# Reshaping a nanobody against a hydroxyacylglutathione hydrolase

The target, hydroxyacylglutathione hydrolase from Hyphomonas neptunium: MSVLIEIHQFPCLNDNYGYLVHEPGSGRTIAIDTPDAAVYLAEAEKMSWTISEIWNTHWHPDHAGGNLKIKEATGCKIIGPAGEADKIPGIDRRVKGGDTVELGGATATVIDVPGHTLGHIAFHFPDQEAAFVGDAVFALGCGRVFEGTMEMMWESLKRIKKLPKKTQLYCAHEYTASNAKFAVTIEPENKALKEYVAWIEKRRAEDKPTVPALLERELETNPFLRADLPEMQLAMGHAGNAAATFGEIRGRKDRF

The starting nanobody: QVQLQESGGGLVQPGGSLRLSCAASGRIFSIKEASWFRQAPGKEREFVAVAFLEVGFTFYADSVQGRFTVSRDDAKNTVYLQMNSLKPEDTAVYYCAIIVTIRRLGAFEYWGQGTQVTVSA

Predicted structure:
Amino acid sequence: MSVLIEIHQFPCLNDNYGYLVHEPGSGRTIAIDTPDAAVYLAEAEKMSWTISEIWNTHWHPDHAGGNLKIKEATGCKIIGPAGEADKIPGIDRRVKGGDTVELGGATATVIDVPGHTLGHIAFHFPDQEAAFVGDAVFALGCGRVFEGTMEMMWESLKRIKKLPKKTQLYCAHEYTASNAKFAVTIEPENKALKEYVAWIEKRRAEDKPTVPALLERELETNPFLRADLPEMQLAMGHAGNAAATFGEIRGRKDRF
Amino acid sequence: QVQLQESGGGLVQPGGSLRLSCAASGRIFSIKEASWFRQAPGKEREFVAVAFLEVGFTFYADSVQGRFTVSRDDAKNTVYLQMNSLKPEDTAVYYCAIIVTIRRLGAFEYWGQGTQVTVSA
């Protein structure tokens, strides 16, 4: 029997999602990133949870900017990516791909997913079928390549694609409606994508979240995850070259 | 629908200055993030600067740190890149990208069409 976790997803800033993750057996709670310290503390109080650790995906201030205020209020420890540890405010423990981290009885595996930032990581709870991916991938999208290269980002997305298909992807932003507008220009005849777009439009008309996103559906619809398909490579003009195909798709979005 | 208009590029001598503008028009609740990228001939696009406007933080690539400054005019929905002490290595097409919030629709990413900056003696 797998250990249960409770994922509390809540709006932060204008379009971020905040995450508090609680393991009831141990009574321990983590924050995954900290876009808004005051909101996190209020949401933790609402749930009657005490934040014991912060787990950062990357250094950007809308992910790690609340670290110090939450640490001052709670005494929590901060776990963050070794590859950019000097930029993670208040870091106590550095982790990298292949490491494990624990939320009480639940174990997450750290995955290196550089590209958006050079040290970006994801946290995968295999037994709970959840992955917290920050800004590496979004529903129907991927993060902009700020610090890395297109090849680096493609390798990172391949690591996410290899997760079990039933994994729920918890990404950091509500970008799905915007991403959908672009996605249909890449694969206008994709029936699964058309159905997903209709669902997205209904959700957003009702002010409801589109996150988490099921990896299986993303594999069928997200153009940034489909650069390894021969038909996509031909359509993008890079037969046999998935990384170049990804770069073409990203470049088209930049011109969109 | 949001549209971006970039301007301010051109030819300048080494050591000179230019200010690029990225003006957004259309239905916008707020600008969440603004960034600049550049692409030199034969090279991949590279990051120049990003302003995380909701948290008041700006980050620059090492190659431009101390020479380039991002600023904004909220009344005009315009973001600027002030480029000082320009070097021949700064020659590129410069692209702005913004993330805007549109009420009830979420955040949207938009890119400009690019503006040429040439630094030559």
């Amino acid at each position: 029997m797998s250990v249960l976790i409770e994922i509390h997803q809540f709006p932060c800033l204008n379009d971020n999602y905040g995450y508090l993750v609680h393991e009831p057996g141990s009574g321990r709670t983590i924050a995954i990133d900290t876009p808004d310290a005051a909101v996190y503390l209020a949401e933790a109080e609402k749930m009657s949870w005490t934040i014991s650790e912060i787990w950062n995906t990357h250094w950007h201030p809308d992910h790690a900017g609340g670290n110090l205020k939450i640490k001052e209020a709670t005494g929590c420890k901060i776990i963050g990516p070794a590859g950019e540890a000097d930029k993670i405010p208040g870091i106590d423990r550095r982790v990298k791909g292949g490491d494990t981290v624990e939320l009480g009885g639940a174990t997450a595996t750290v995955i290196d997913v550089p590209g958006h930032t050079l040290g970006h990581i994801a946290f995968h709870f295999p037994d709970q079928e959840a992955a917290f991916v920050g800004d590496a991938v979004f529903a129907l999208g991927c993060g902009r390549v700020f610090e890395g290269t297109m090849e680096m980002m493609w390798e990172s997305l391949k690591r996410i694609k290899k997760l079990p298909k039933k994994t729920q992807l918890y990404c950091a932003h509500e970008y799905t409606a915007s991403n959908a507008k672009f996605a249909v220009t890449i694969e206008p005849e994709n029936k699964a994508l058309k159905e997903y777009v209709a669902w997205i439009e209904k959700r957003r008309a009702e002010d409801k979240p589109t996150v988490p996103a099921l990896l299986e559906r993303e594999l069928e619809t997200n153009p940034f995850l489909r650069a390894d398909l021969p038909e996509m490579q031909l359509a993008m003009g890079h037969a046999g070259n998935a990384a170049a195909t990804f770069g073409e798709i990203r470049g088209r979005k930049d011109r969109f | 629908q949001v549209q971006l208009q970039e301007s301010g590029g051109g030819l300048v001598q080494p050591g000179g200055s230019l200010r690029l503008s990225c003006a957004a028009s259309g239905r916008i609740f707020s600008i969440k993030e603004a960034s600049w990228f550049r692409q030199a001939p034969g090279k991949e696009r590279e990051f120049v600067a990003v302003a995380f406007l909701e948290v008041g933080f700006t980050f620059y690539a090492d190659s431009v740190q101390g020479r380039f400054t991002v600023s904004r005019d909220d009344a005009k929905n315009t973001v600027y890149l002030q480029m000082n002490s320009l070097k021949p290595e700064d020659t590129a097409v410069y692209y702005c990208a913004i993330i805007v919030t549109i009420r009830r629709l979420g955040a949207f990413e938009y890119w400009g069409q690019g503006t040429q900056v040439t630094v030559s003696a």

The site spanned target loops carrying Asn14, Asp15, Trp59, Pro61, Arg144 and Phe146, plus helices carrying Tyr175, Ser178 and Asp254. Nothing was tested in the lab: all structures and effects on binding were computed.

A script chose the changes, and each mutant was compared with the parent sequence, the best design up to that point. Changes always refer to the nanobody, numbered sequentially rather than by an antibody scheme.

## Glutamate 33 to leucine, leucine 105 to arginine

Glu33 in CDR1 formed a salt bridge with the target's Arg144, while Leu105 in CDR3 grazed its Ala177 and Arg204. The pair was predicted to be deleterious, and the mutant could not be placed reliably. Leaving Arg144 without its acidic partner may have contributed.

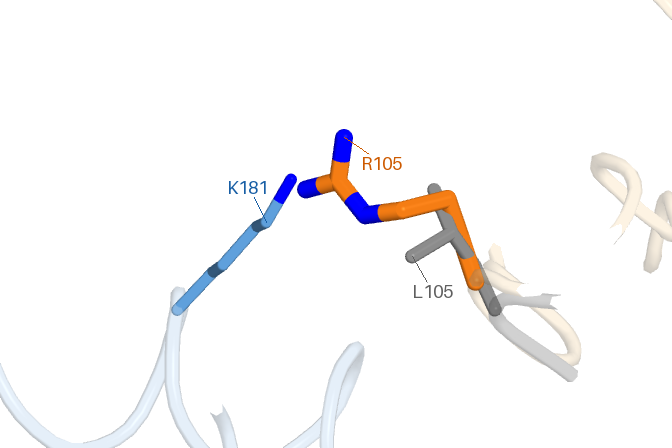
Leucine 105 to arginine near Lys181, with the old side chain gray, the new one orange and target residues blue. In every panel, a dashed line is a polar contact in that particular model; the text goes by what most predictions agree on, which may be fewer bonds.

## Serine 35 to glycine, glutamate 54 to serine

Ser35 in CDR1 hydrogen-bonded to the target's Arg144, and Glu54 in CDR2 to its Asn14. These changes were predicted to be deleterious and left the binding mode uncertain. Glycine cannot replace a hydroxyl's hydrogen bond, though either change could have been responsible.

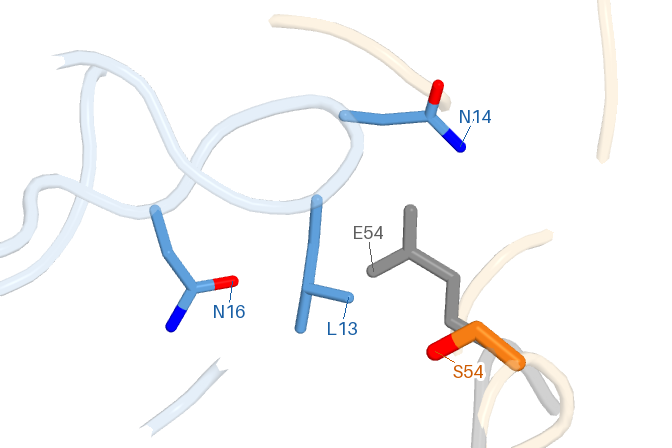
Glutamate 54 to serine, overlaid on the parent's pose, near target Leu13, Asn14 and Asn16.

## Phenylalanine 57 to tyrosine, glycine 106 to proline

Phe57 in CDR2 rested against the target's Trp59 and Pro61, and Gly106 in CDR3 brushed its Glu174 and Arg204. The prediction was deleterious, with no dependable placement. Proline restricts the backbone and may have distorted CDR3.

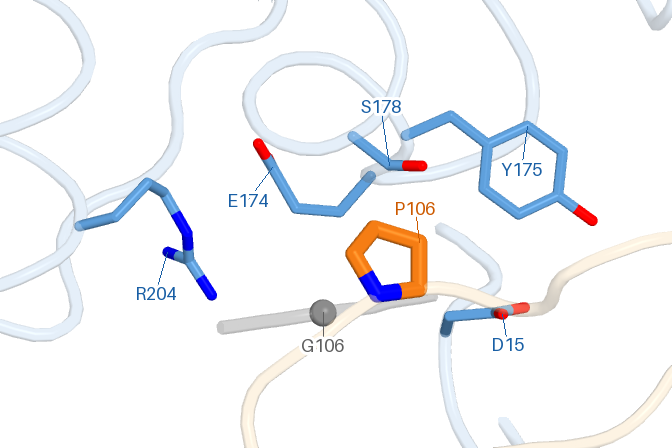
Glycine 106 to proline near target Asp15, Glu174 and Arg204.

## Phenylalanine 108 to asparagine, glutamate 109 to proline

In CDR3, Phe108 lay against the target's Ser178 and Lys181, while Glu109 paired with its Arg144 and Arg250. Replacing both was predicted to be deleterious. No clear complex emerged, perhaps because aromatic packing and a complementary charge were removed together.

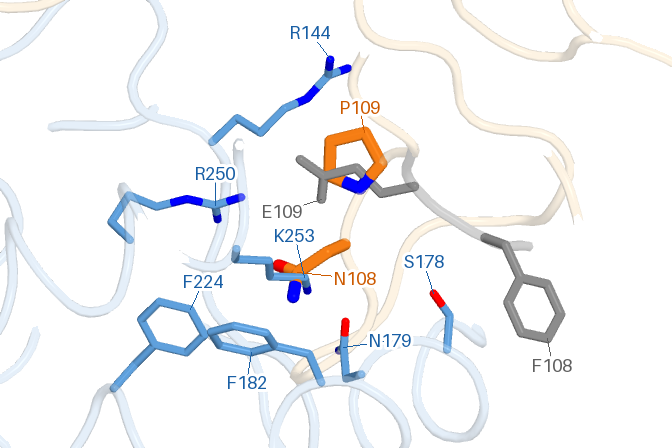
Phenylalanine 108 to asparagine and glutamate 109 to proline, overlaid on the parent's pose, near target Arg144, Ser178 and Arg250.

## Valine 55 to glycine, alanine 107 to proline

Val55 in CDR2 touched the target's Pro61, and Ala107 in CDR3 sat against its Asp15 and Tyr175. This mutant, too, was predicted to be deleterious, and its orientation was unresolved. Lost valine packing or a stiffened CDR3 could explain that.

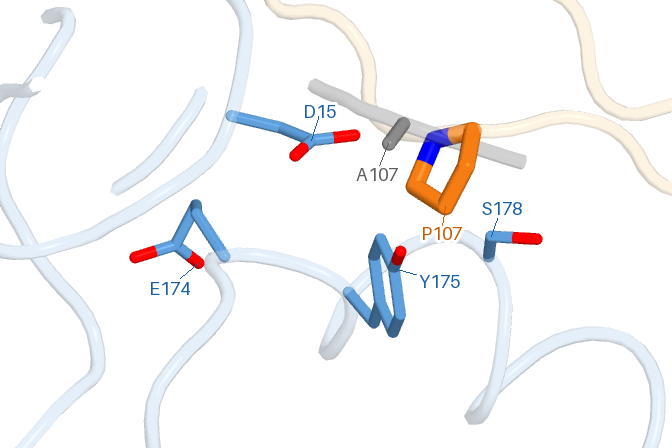
Alanine 107 to proline near target Asp15, Glu174 and Tyr175.

## Phenylalanine 52 to glutamine, arginine 104 to glycine

Phe52 in CDR2 leaned on the target's His60 and Pro61, while Arg104 in CDR3 only skimmed its Arg204. Together the changes were predicted to be beneficial, and both entered the parent sequence.

Gln52 hydrogen-bonded to the side chain and backbone of the target's Asp62, which a phenyl ring cannot do. Gly104 made no lasting contact, but removing a positive charge near the target's Arg204 may also have helped.

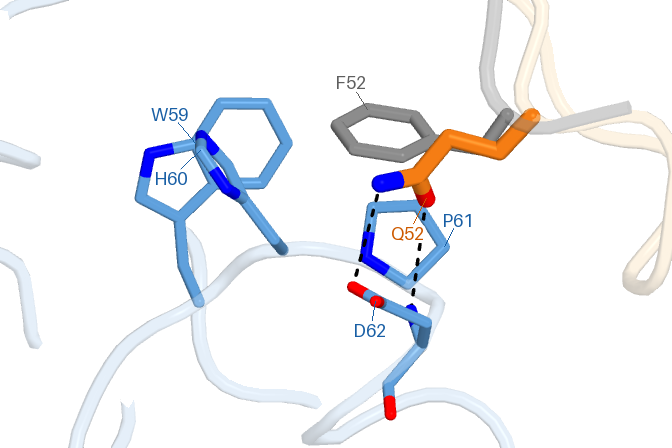
Phenylalanine 52 to glutamine beside target His60, Pro61 and Asp62.

## Phenylalanine 59 to methionine, isoleucine 99 to leucine

Phe59 in CDR2 nestled against the target's Trp59, His60 and Pro61, and Ile99 in CDR3 lightly touched its Arg144 and Tyr175. The swaps were predicted to be strongly deleterious, with no trustworthy pose. Both kept hydrophobic character, so shape probably mattered at one position or both.

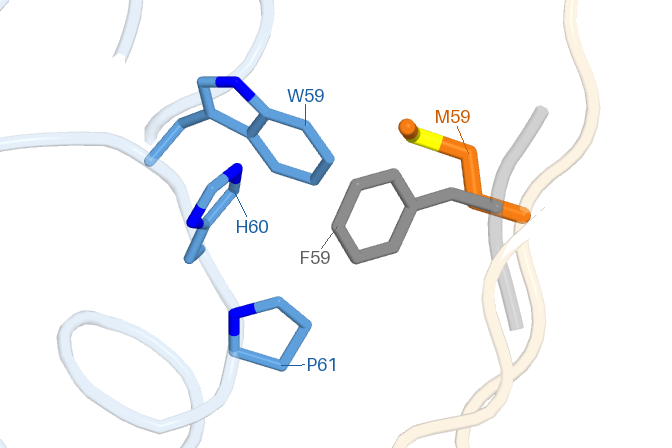
Phenylalanine 59 to methionine beside target Trp59, His60 and Pro61.

## Serine 30 to glutamate, phenylalanine 59 to serine

Ser30 in CDR1 hydrogen-bonded to the target's Asn14, while Phe59 covered its Trp59 to Pro61 stretch. A strongly deleterious effect was predicted, and placement was again uncertain. Serine probably could not replace the ring's packing, though the larger, charged Glu30 may share the blame.

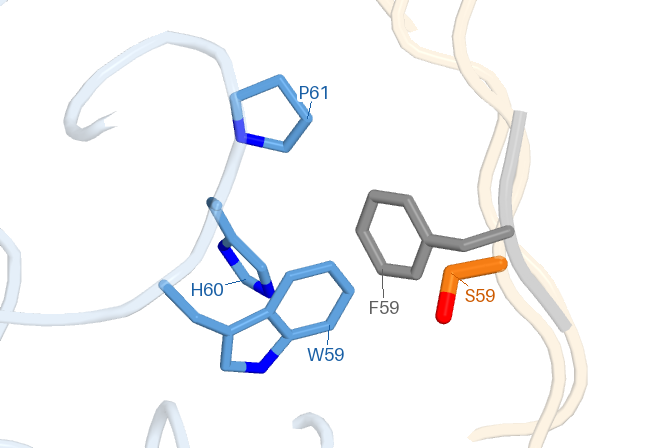
Phenylalanine 59 to serine beside target Trp59, His60 and Pro61.

## Glutamine 52 to alanine, phenylalanine 59 to tyrosine

Gln52 bonded to the target's Asp62, and Phe59 packed on the same target loop. The combination was predicted to be strongly deleterious and gave no convincing complex. Alanine cannot make glutamine's side-chain hydrogen bonds, and tyrosine's hydroxyl may have fitted poorly.

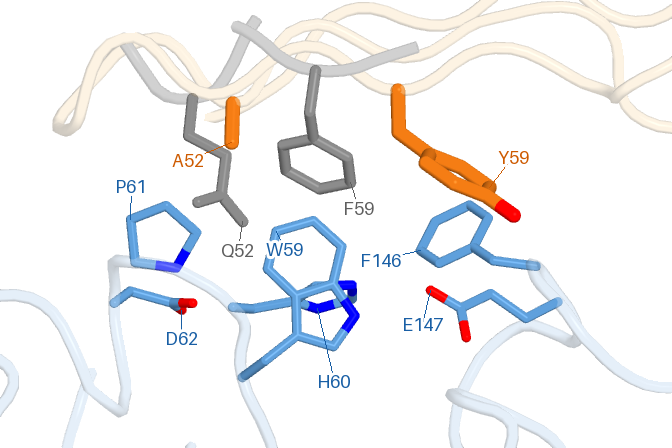
Phenylalanine 59 to tyrosine and glutamine 52 to alanine near target Trp59, Pro61, Asp62 and Phe146.

## Alanine 107 to glycine

Ala107 touched the target's Asp15 and Tyr175, with a backbone hydrogen bond to its Ser178. Removing the methyl group was predicted to be beneficial, and Gly107 joined the parent sequence.

Its backbone now bonded to the target's Asp15 and to the main chain of its Glu174. Nearby, the nanobody's Thr101 gained a hydrogen bond to Asp15, although its Glu109 lost the salt bridge to Arg144. Glycine's small size and flexibility probably let CDR3 settle more closely.

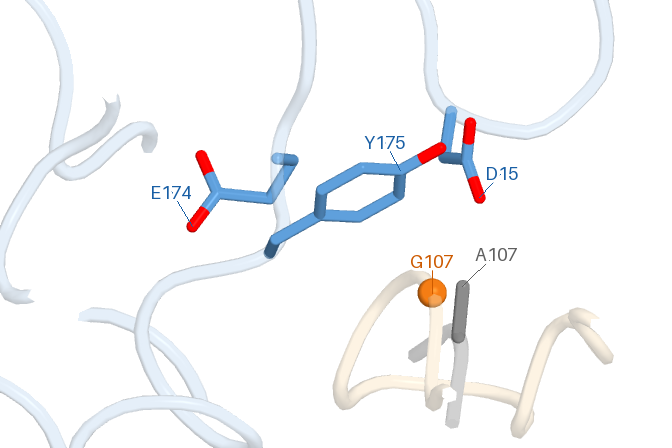
Alanine 107 to glycine beside target Asp15, Glu174 and Tyr175.

## Glutamine 52 to lysine, phenylalanine 57 to lysine

Gln52 was hydrogen-bonded to the target's Asp62, and Phe57 lay on its Pro61. The double lysine mutant was predicted to be neutral, so the parent sequence stayed.

Lys52 formed a salt bridge with Asp62, and Lys57 still touched Pro61. One polar interaction had apparently substituted for another, and position 57 seemed not to need a ring.

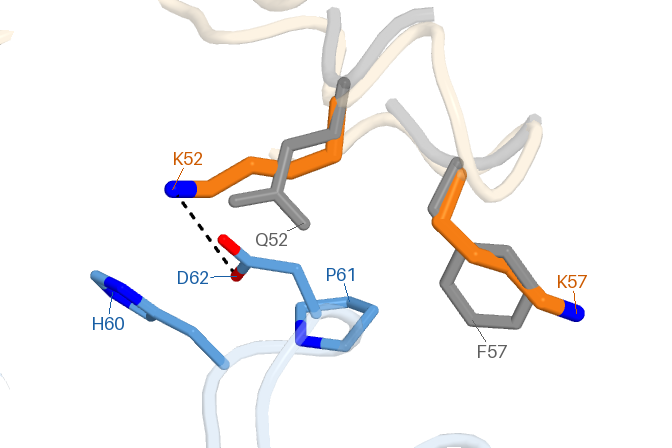
Glutamine 52 to lysine and phenylalanine 57 to lysine near target His60, Pro61 and Asp62.

## Isoleucine 99 to threonine

Ile99 packed against the target's Tyr175. This single change was predicted to be strongly deleterious.

Thr99 kept that contact and added a hydrogen bond to the target's Arg144, while the nanobody's Phe59 lost touch with the target's His60 and Pro61. The local contacts hardly explain so large an effect. Isoleucine's particular shape may have supported the interface, which would also fit the earlier leucine mutant.

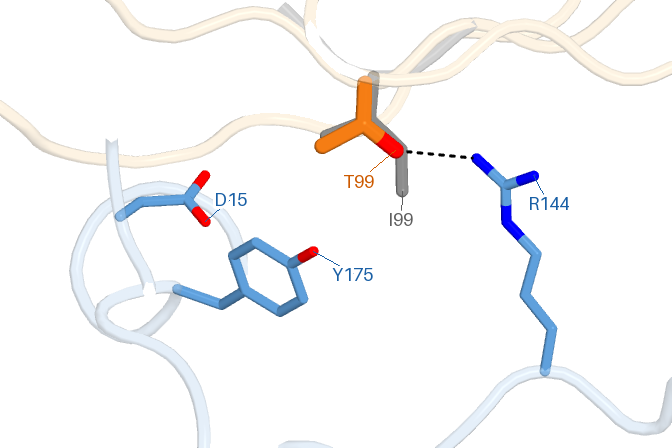
Isoleucine 99 to threonine among target Asp15, Arg144 and Tyr175.

## Serine 30 to asparagine, leucine 105 to isoleucine

Ser30 bonded to the target's Asn14, and Leu105 rested on its Ala177. The outcome was predicted to be deleterious.

Asn30 only grazed Asn14, while Ile105 traded the packing for a backbone hydrogen bond to the target's Arg204. That bond apparently did not make up for the losses.

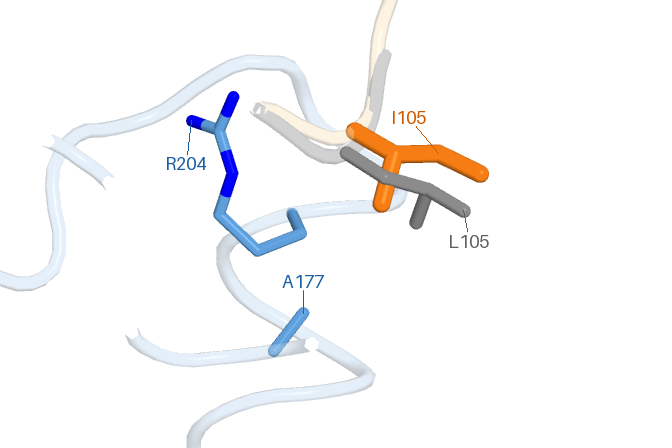
Leucine 105 to isoleucine near target Ala177 and Arg204.

## Alanine 97 to glutamate, leucine 105 to phenylalanine

Ala97, at the base of CDR3, scarcely reached the target's Arg144, and Leu105 lay on its Ala177. These changes were predicted to be beneficial and were both carried forward.

Glu97 formed a salt bridge with Arg144. Phe105 packed among the target's Pro11, Asn14, Asp15, Asn16, Tyr17 and Glu174, and the neighboring Gly106 gained a backbone bond to the target's Asn14. Charge pairing and the broad ring could each have contributed.

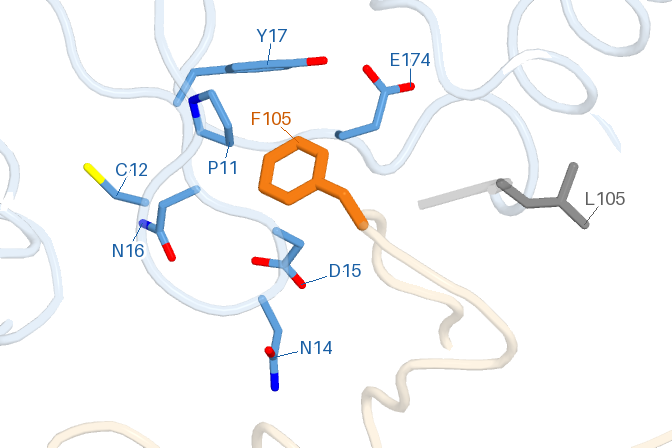
Leucine 105 to phenylalanine, with the old binder overlaid on the new pose, near target Pro11, Asn14, Tyr17 and Glu174.

## Glutamate 33 to aspartate, glycine 107 to proline

Glu33 paired with the target's Arg144 but sat near its like-charged Asp62, while Gly107 bonded to the backbone of its Glu174. The mutant was predicted to be strongly deleterious and had no well-defined pose. Proline lacks a backbone NH and glycine's flexibility, and the shorter aspartate may have struggled to reach Arg144.

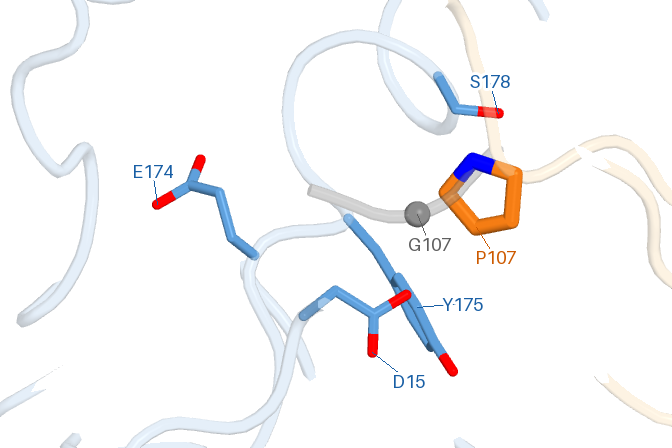
Glycine 107 to proline near target Asp15, Glu174 and Tyr175.

## Glutamate 54 to aspartate, phenylalanine 57 to aspartate

Glu54 touched the target's Leu13 and hydrogen-bonded to its Asn14, close to the negative charge of its Asp15. Phe57 lay against the target's Trp59 and Pro61. Introducing both aspartates was predicted to be beneficial, and this became the parent sequence.

Asp54 kept only the Leu13 contact and Asp57 only Pro61, while the nanobody's Val50 and Phe59 regained packing on the target's Phe146 and Pro61, respectively. Less repulsion from Asp15 may have helped, but the contacts do not clearly explain the gain.

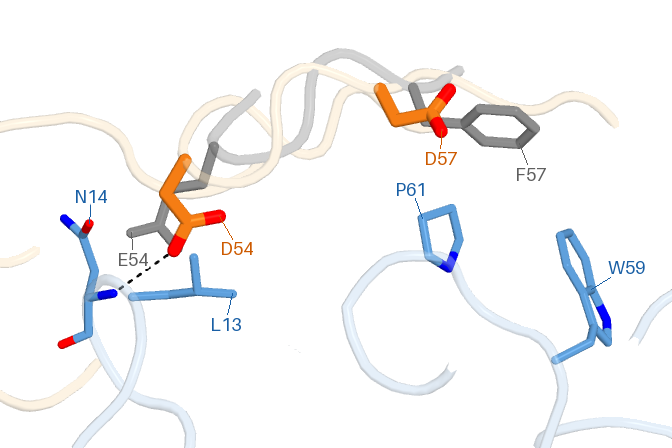
Glutamate 54 to aspartate and phenylalanine 57 to aspartate near target Leu13, Asn14, Trp59 and Pro61.

## Phenylalanine 105 to glycine

Phe105 packed into the target surface around Pro11, Tyr17 and Glu174. Deleting its side chain was predicted to be strongly deleterious.

Gly105 merely brushed the target's Arg204, and the nanobody's Thr101 and Gly106 lost their contacts with the target's Asn14. The ring therefore seemed to anchor the surrounding loop.

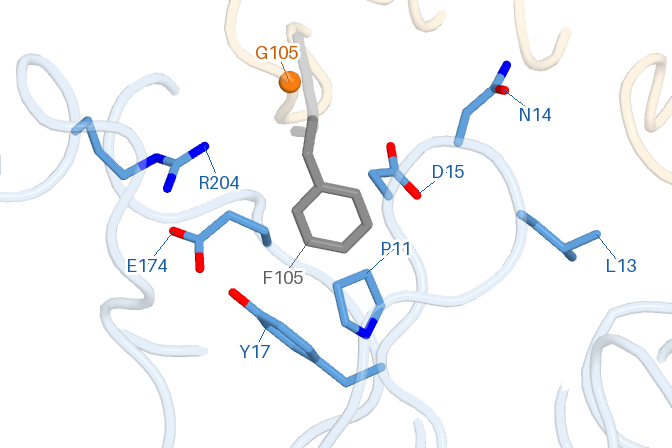
Phenylalanine 105 to glycine near target Pro11, Asn14, Tyr17 and Arg204.

## What this target wants from a binder

The best design overall: QVQLQESGGGLVQPGGSLRLSCAASGRIFSIKEASWFRQAPGKEREFVAVAQLDVGDTFYADSVQGRFTVSRDDAKNTVYLQMNSLKPEDTAVYYCEIIVTIRGFGGFEYWGQGTQVTVSA

It carried Gln52, Asp54, Asp57, Glu97, Gly104, Phe105 and Gly107. Its modelled interface was confident, and it was predicted to be far better than the start.

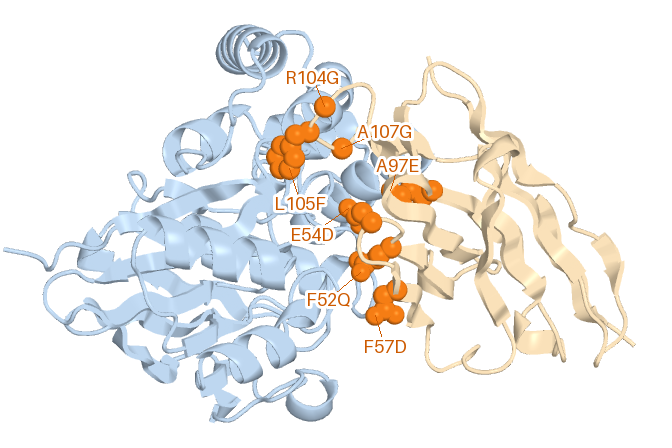
The final complex, with the target pale blue, the nanobody pale orange and the changed side chains as orange spheres.

The clearest evidence came from single changes in CDR3. The predictions favored phenylalanine at 105 against the target's Pro11 and Tyr17 region, isoleucine at 99 against its Tyr175, and glycine at 107 beside the backbone of its Glu174.

Paired changes gave less certain guidance. They favored glutamates at 33 and 97 facing the target's Arg144, glutamine or lysine at 52 facing its Asp62, and small Ser30 beside its Asn14. Phe59 appeared best left on the target's Trp59 loop, whereas position 57 tolerated either charge. The nanobody's Phe37, Phe47 and Val50 packed around the target's Phe146 but were never varied.

The predictions argued against shrinking residue 105 to glycine, making 99 polar, or placing proline at 106, 107 or 109, although every proline came with a second change. Even conservative swaps at 33, 59 and 99 appeared only in deleterious mutants, suggesting that exact shape mattered alongside chemistry.